An exposed phenylalanine, set among acidic side chains on one helix, marked the binding site on the target, a HicB family antitoxin from a Psychrobacter type II toxin-antitoxin system. The binder was an 89-residue minibinder. All structures were modelled, and all effects on binding were predicted from those models rather than measured.

Target sequence: MSNLYPAKFEECFTEVEHSIGPDYHISDGFVVTFRDVPEANTQGDTFIEAAEMAQDALQTAMEFYDEDNKPRPKPSAAIHGDVMIDINSEVQSD

Starting binder sequence: QRPSFLELHYRNFSRSNMPEHRKIGEVMLALLKNRSRLKQAVAALDDKDEFLRVLDEIRKAEGLDITEKVKRFIYLVMKRQRRNFLKEV

Folding the sequences together gives this model.
């Protein structure tokens, strides 16, 4: 259970420059932030890519704590809307 | 103009408050800008010692000063993300 970290996903939008109408926006991916591990913040084009990049950043940060003989940050309790990111996922092995 | 998501990912590293994360970001962004060097680094991932030698050649050519610890972490990150880097070459 301590391998799960709460992440906030924020969808980004960009204005379409060739749009005729005002307020025309398309999705421009997701920014991911970890309140417990701010050095692991990242982004991706899709929800899945952003989650993969977030996991990579989180794993990298945890490995630095281990290499430095420092305790890993503890995950805070999830709040409404958090996505839980598991540092032990099998998704990245090919 | 829209950068690839690997570029966005390592731009986030290069803005980190943690100096060693910034160095990872700097090296990875340099590799992503040079397909020949990226290809060389990806091809070396099967042999850690070969990869570290190749990385040392690349960092010298790019004028980047990184520690042996950061080199090992670049190997770790590239190996973990090999599938994503293969799409870039």
């Amino acid at each position: 259970m301590s391998n799960l970290y709460p992440a906030k996903f924020e969808e980004c939008f960009t204005e379409v420059e060739h749009s005729i109408g005002p307020d025309y926006h398309i999705s421009d991916g997701f920014v991911v932030t970890f309140r417990d591990v701010p050095e692991a913040n990242t982004q991706g084009d899709t929800f899945i890519e952003a989650a993969e990049m977030a996991q990579d950043a989180l794993q990298t940060a945890m490995e630095f704590y281990d290499e430095d003989n420092k305790p890993r940050p503890k995950p805070s309790a999830a709040i409404h809307g958090d996505v839980m990111i598991d540092i032990n996922s099998e998704v990245q092995s090919d | 103009q829209r950068p690839s998501f690997l570029e966005l990912h390592y731009r986030n590293f290069s803005r980190s408050n943690m100096p060693e994360h910034r160095k990872i970001g700097e090296v990875m962004l340099a590799l992503l800008k040079n397909r020949s060097r990226l290809k060389q680094a990806v091809a070396a991932l099967d042999d850690k010692d070969e990869f570290l030698r190749v990385l040392d050649e690349i960092r010298k050519a790019e004028g980047l000063d990184i520690t042996e610890k950061v080199k090992r972490f670049i190997y770790l990150v590239m190996k973990r993300q090999r599938r994503n880097f293969l799409k870039e070459v």

In the starting model, binder helices 2 and 5 gathered around that phenylalanine, F64, and its neighbours E63, E67 and D68. Binder helix 1 reached the target strand carrying T42 and Q43. Each candidate was made from the best design so far, termed the parent sequence, and compared with it.

## Candidate 1: F73R + L76Y

The F73R + L76Y variant was predicted to bind far less tightly than the parent sequence. In binder helix 5, F73 had lain against target E63, F64 and E67, and L76 against E63. The variant could not be placed reliably, and neither substitution could be blamed individually.

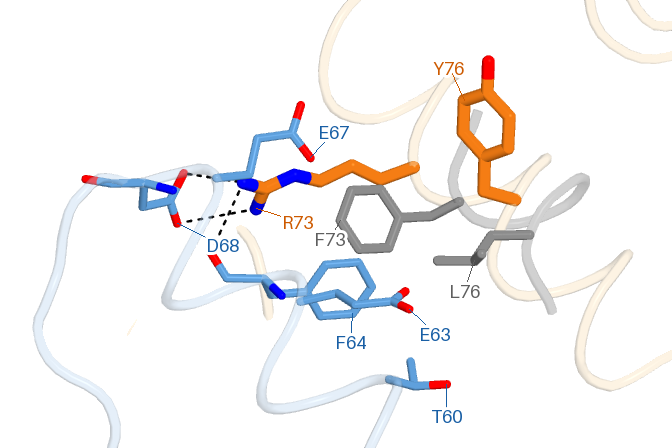
F73R + L76Y near target E63, F64 and E67, with old side chains in gray, new ones in orange and target residues in blue. Each close-up shows one of several predicted models, with close polar atoms joined by dashes; the text counts only contacts that most of the models share.

## Candidate 2: H21R

H21R amounted to a large downgrade in predicted binding. H21, in binder helix 2, had nestled among target E39, A61 and F64. No dependable pose emerged, but a long, charged arginine probably suited this partly nonpolar recess poorly, despite the nearby glutamate.

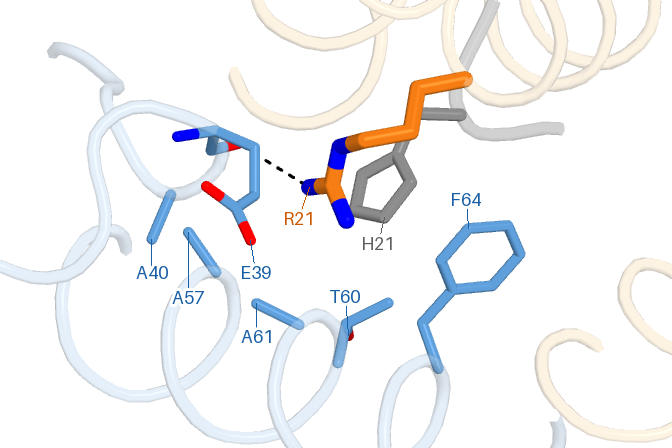
H21R beside target E39, A61 and F64.

## Candidate 3: N12E

For N12E, the computed verdict was far worse. N12, in binder helix 1, had touched target T42 and hydrogen-bonded to Q43. The variant's placement was uncertain, although trading a hydrogen-bond donor for a negative charge was plausibly costly against so acidic a target.

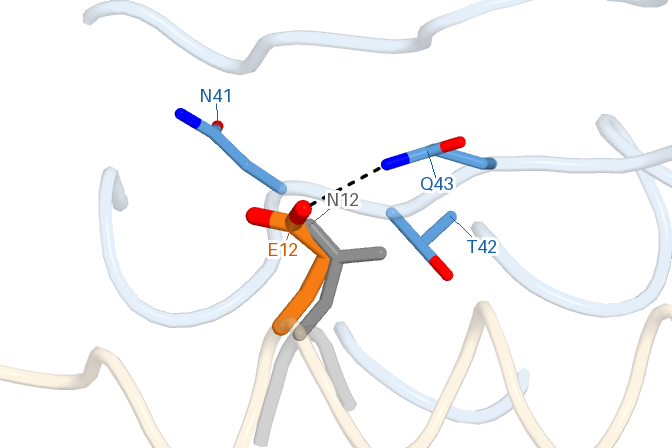
N12E beside target N41, T42 and Q43.

## Candidate 4: H21F

The H21F form performed better than the parent sequence in the predictions. Phenylalanine kept the contacts with target E39, A61 and F64 and added T60, which binder F13 ceased to touch. A flat, nonpolar ring apparently matched this recess better than histidine or arginine. H21F was carried forward.

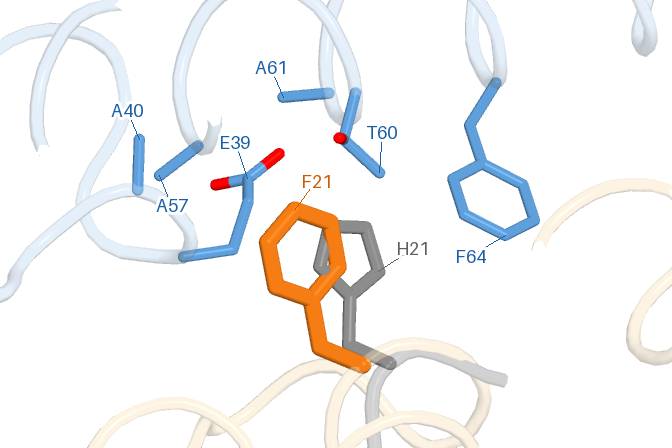
H21F among target E39, T60, A61 and F64.

## Candidate 5: P3L + L86A

The P3L + L86A variant was expected to bind much more weakly than its parent. Binder P3, in a loop, had only grazed target D45, and L86 in helix 5 had no consistent partner. The variant lacked a reliable pose, a result these sparse contacts did not explain.

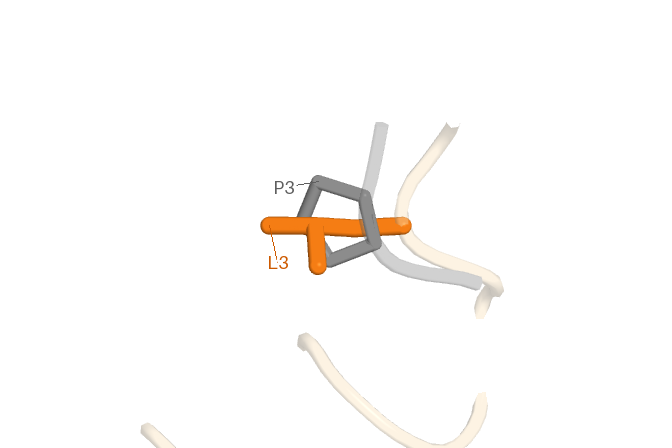
P3L overlaid on the parent pose, with no target residue close enough to be drawn.

## Candidate 6: E20S

E20S registered as a downgrade to modelled binding. The serine, in binder helix 2, retained contact with target F64 and formed a hydrogen bond to D68. However, the binder shifted, separating its F5 from target E49 and M53 and its L8 from Q43. Those distant losses may have outweighed the local gain.

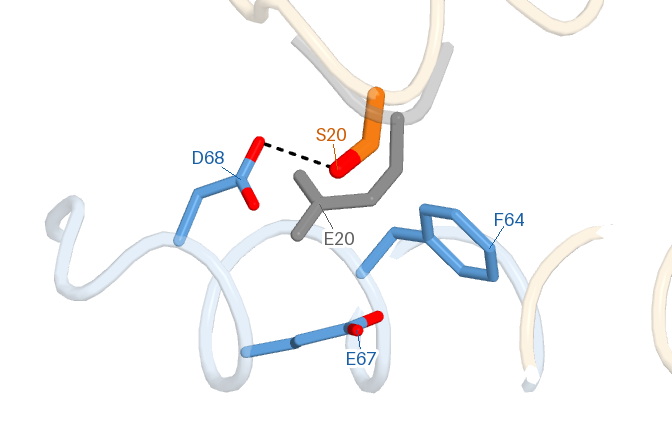
E20S near target F64, E67 and D68.

## Candidate 7: E20M + Q81N

The prediction for E20M + Q81N was, in short, far worse. Binder E20 had rested on target F64, and Q81, in helix 5, on target D56. With no trustworthy pose and two simultaneous substitutions, the cause remained unresolved.

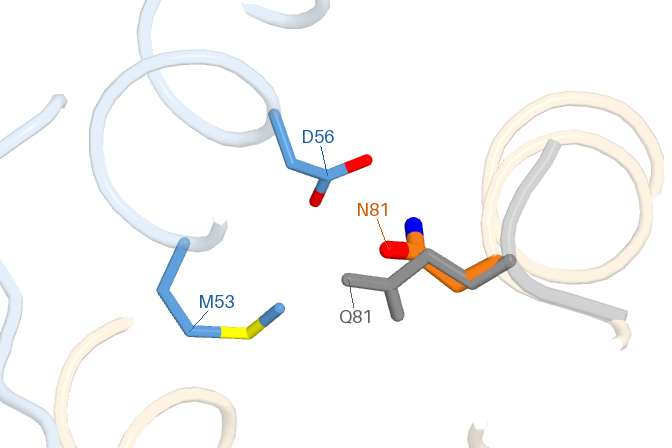
Q81N overlaid on the parent pose, near target M53 and D56.

## Candidate 8: N12Y + R83K

The N12Y + R83K form fared worse than the parent sequence in the calculations. Tyrosine spread across target V31, N41, T42 and Q43 but forfeited the hydrogen bond to Q43. In binder helix 5, lysine kept neither the arginine's salt bridge to target D94 nor its hydrogen bond to the S93 backbone. Polar losses at either position could have been responsible.

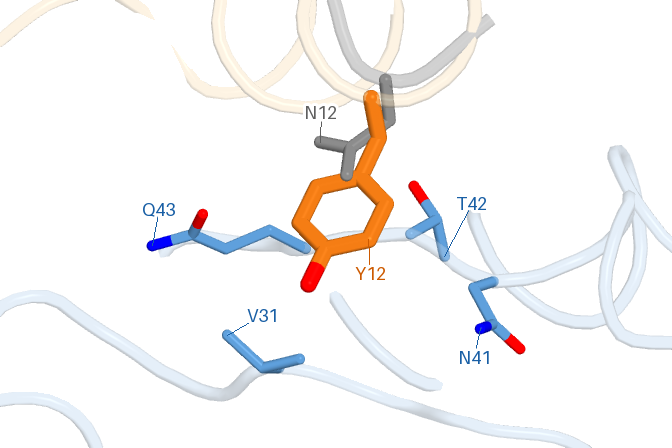
N12Y against target V31, N41, T42 and Q43.

## Candidate 9: L8F + F13Y

With L8F + F13Y, predicted binding was far weaker than the parent's. In binder helix 1, L8 had contacted target Q43, and F13 had contacted target A57. Both substitutions added bulk, so crowding was possible, but the pose was too uncertain to show it.

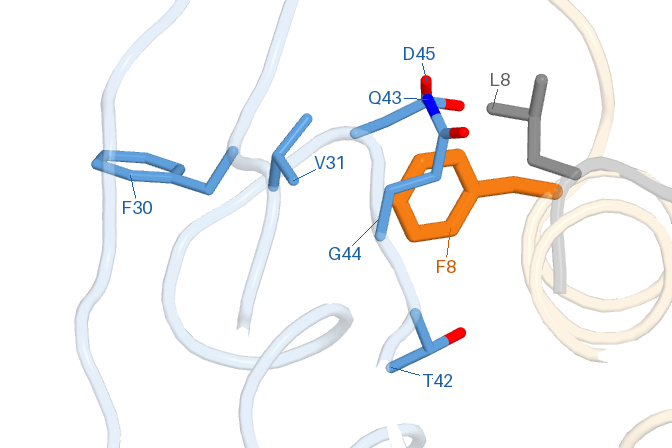
L8F overlaid on the parent pose, near target V31, T42 and Q43.

## Candidate 10: Q81M

Q81M was a steep downgrade to computed binding. Binder Q81 had lain against target D56, and the variant had no convincing placement. Methionine lacks glutamine's polar amide and may have been a poor neighbour for the aspartate, though that contact hardly explained so large a drop.

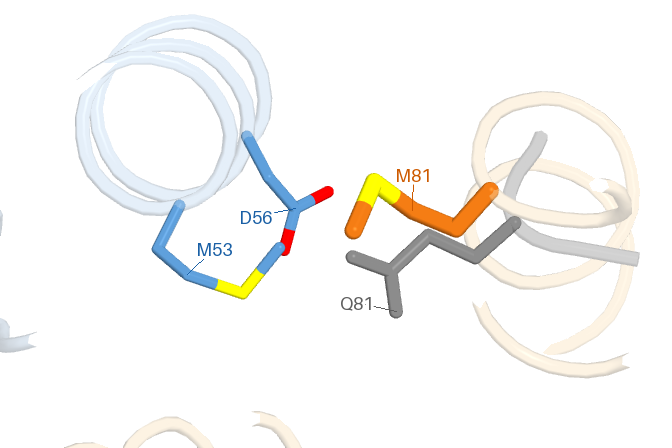
Q81M near target M53 and D56.

## Candidate 11: H9L + L76R

In a word, the prediction for H9L + L76R was better. Where binder L76 had simply touched target E63, arginine formed salt bridges with E63 and E67 and leaned on T60. In helix 1, leucine gave up the histidine's hydrogen bonds to target T42 and D56 and only brushed N41. The binder repositioned, bringing its R2 against target C12, V31 and the D28 backbone, while its F5 and L8 lost earlier contacts.

Charge pairing offered a likely explanation, but neither substitution was tested alone. Both were carried forward.

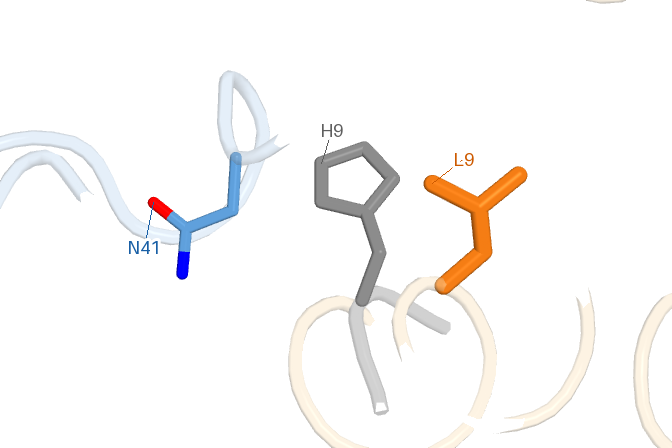
H9L near target N41.

## Candidate 12: R83S

The R83S form performed far below its parent in the predictions. Binder R83 had by now formed salt bridges with target E49 and E52, whereas serine made no lasting contact. The pose also moved, and binder R2 lost its hold on target C12, D28 and V31. The long, positive side chain probably helped anchor this end of helix 5.

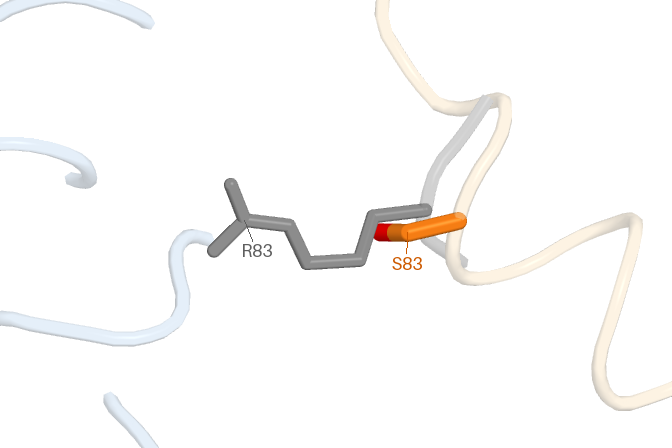
R83S, with no target residue close enough to be drawn.

## Candidate 13: R76Y

The R76Y variant was predicted to bind much less tightly than the parent sequence. Tyrosine could not reproduce the salt bridges to target E63 and E67, and no reliable pose was found. This supported the inference that positive charge suited binder position 76.

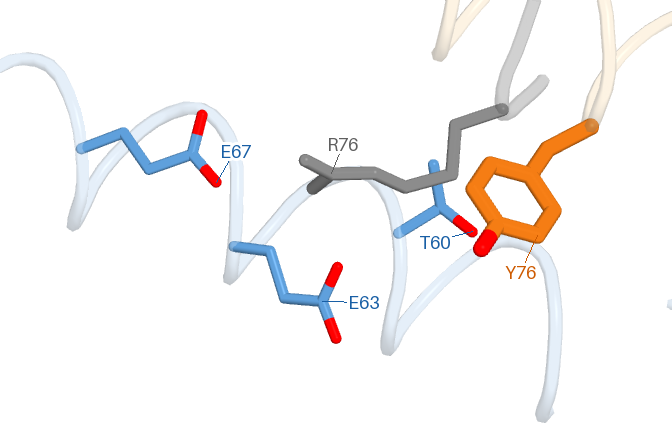
R76Y beside target T60, E63 and E67.

## Candidate 14: F21H

The reversion F21H proved a large downgrade to modelled binding. Histidine still touched target E39, A61, F64 and Y65 and even added a hydrogen bond to E39, while binder R2 lost contacts elsewhere. The added bond apparently could not compensate for a less hydrophobic ring in the recess.

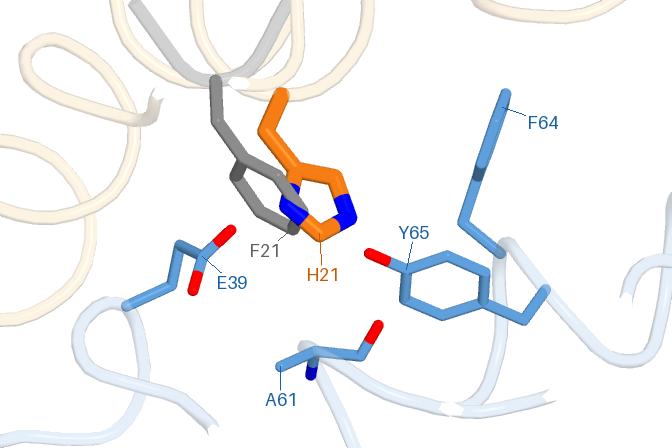
F21H among target E39, A61, F64 and Y65.

## Candidate 15: N84P

The computed verdict on N84P was worse. N84, in binder helix 5, had hydrogen-bonded to target T42 and the Q43 backbone, whereas proline only rested against M53. The missing bonds, and perhaps proline's tendency to distort helices, could account for the decline.

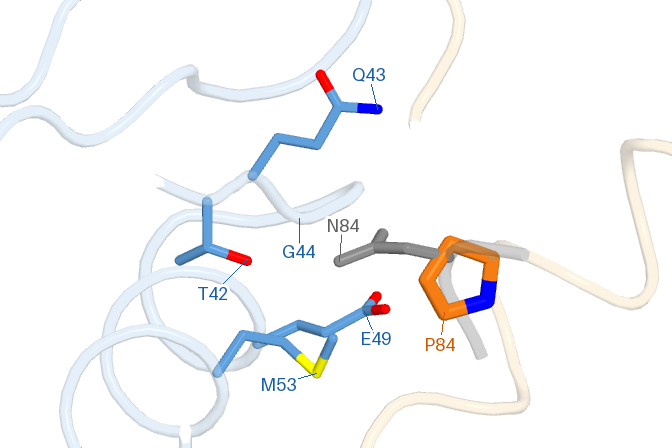
N84P near target T42, Q43 and M53.

## Candidate 16: F73R

The F73R form outperformed the parent sequence in the predictions. Binder F73 had contacted target T60 and F64. Arginine stayed against F64 and added salt bridges to E67 and D68, suggesting that its aliphatic stem suited the ring and its charged tip the surrounding acids. Binder R76 and V77 also gained contact with F64 as M18 and E20 lost it.

F73R was carried forward. Its poor showing in candidate 1 may have reflected the accompanying L76Y or the different parent sequence.

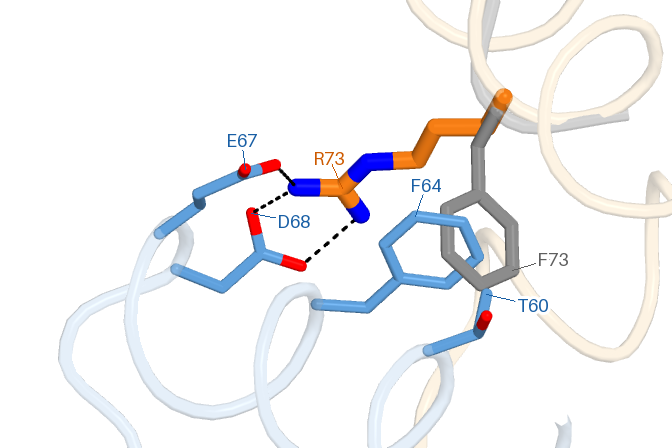
F73R beside target F64, E67 and D68.

## Candidate 17: Q1M

The Q1M variant was expected to bind about as tightly as its parent. The binder's first residue lost contact with target T14 but kept its hydrogen bond to target F13. That bond joined two backbones, which probably made the side chain less important. The parent sequence was retained.

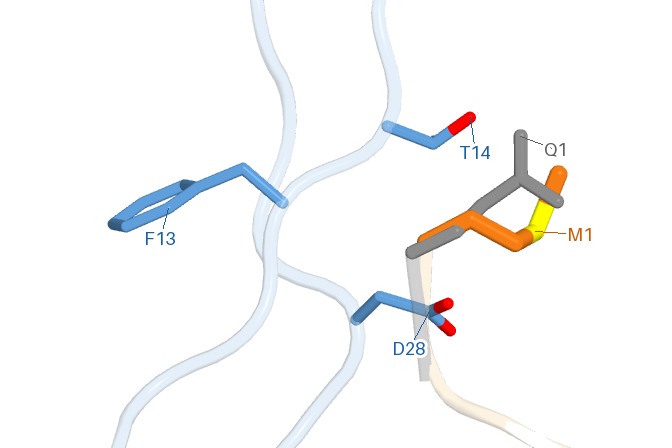
Q1M near target F13, T14 and D28.

## The final design

The best design was candidate 16, which carried H9L + H21F + F73R + L76R and was predicted to bind far better than the starting binder, with a confidently modelled interface.

Final binder sequence: QRPSFLELLYRNFSRSNMPEFRKIGEVMLALLKNRSRLKQAVAALDDKDEFLRVLDEIRKAEGLDITEKVKRRIYRVMKRQRRNFLKEV

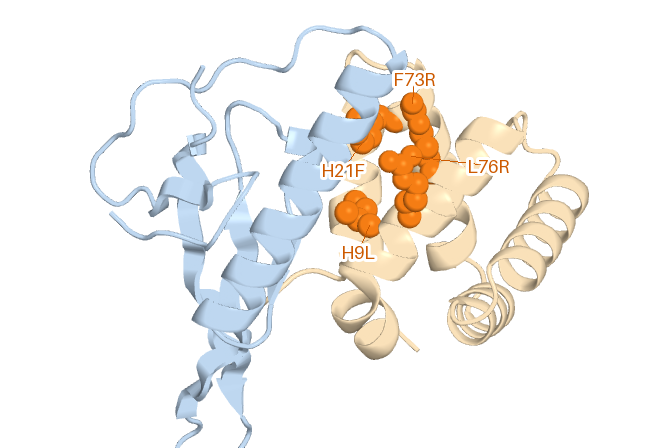
The final complex, with the target in pale blue, the binder in pale orange and side chains that differ from the start as orange spheres.

## What the predictions favored

The predictions favored nonpolar packing beside target F64 and positive charge against the surrounding acids. Binder position 21 did best with phenylalanine, seated among target E39, A61, F64 and Y65. Along helix 5, arginine was preferred at position 73 for target E67 and D68, at 76 for E63 and E67, and at 83 for the patch around E49 and E52.

Neutral amides were favored near target N41, T42 and Q43, where binder N12, Q81 and N84 supplied hydrogen bonds in the final model. Binder R2, K69, R80 and K87 added salt bridges but were never varied, while position 1 tolerated methionine.

Single substitutions argued against arginine or histidine at binder position 21, glutamate at 12, serine at 20 or 83, tyrosine at 76, methionine at 81 and proline at 84. A new hydrogen bond did not ensure better predicted binding when contacts elsewhere were lost.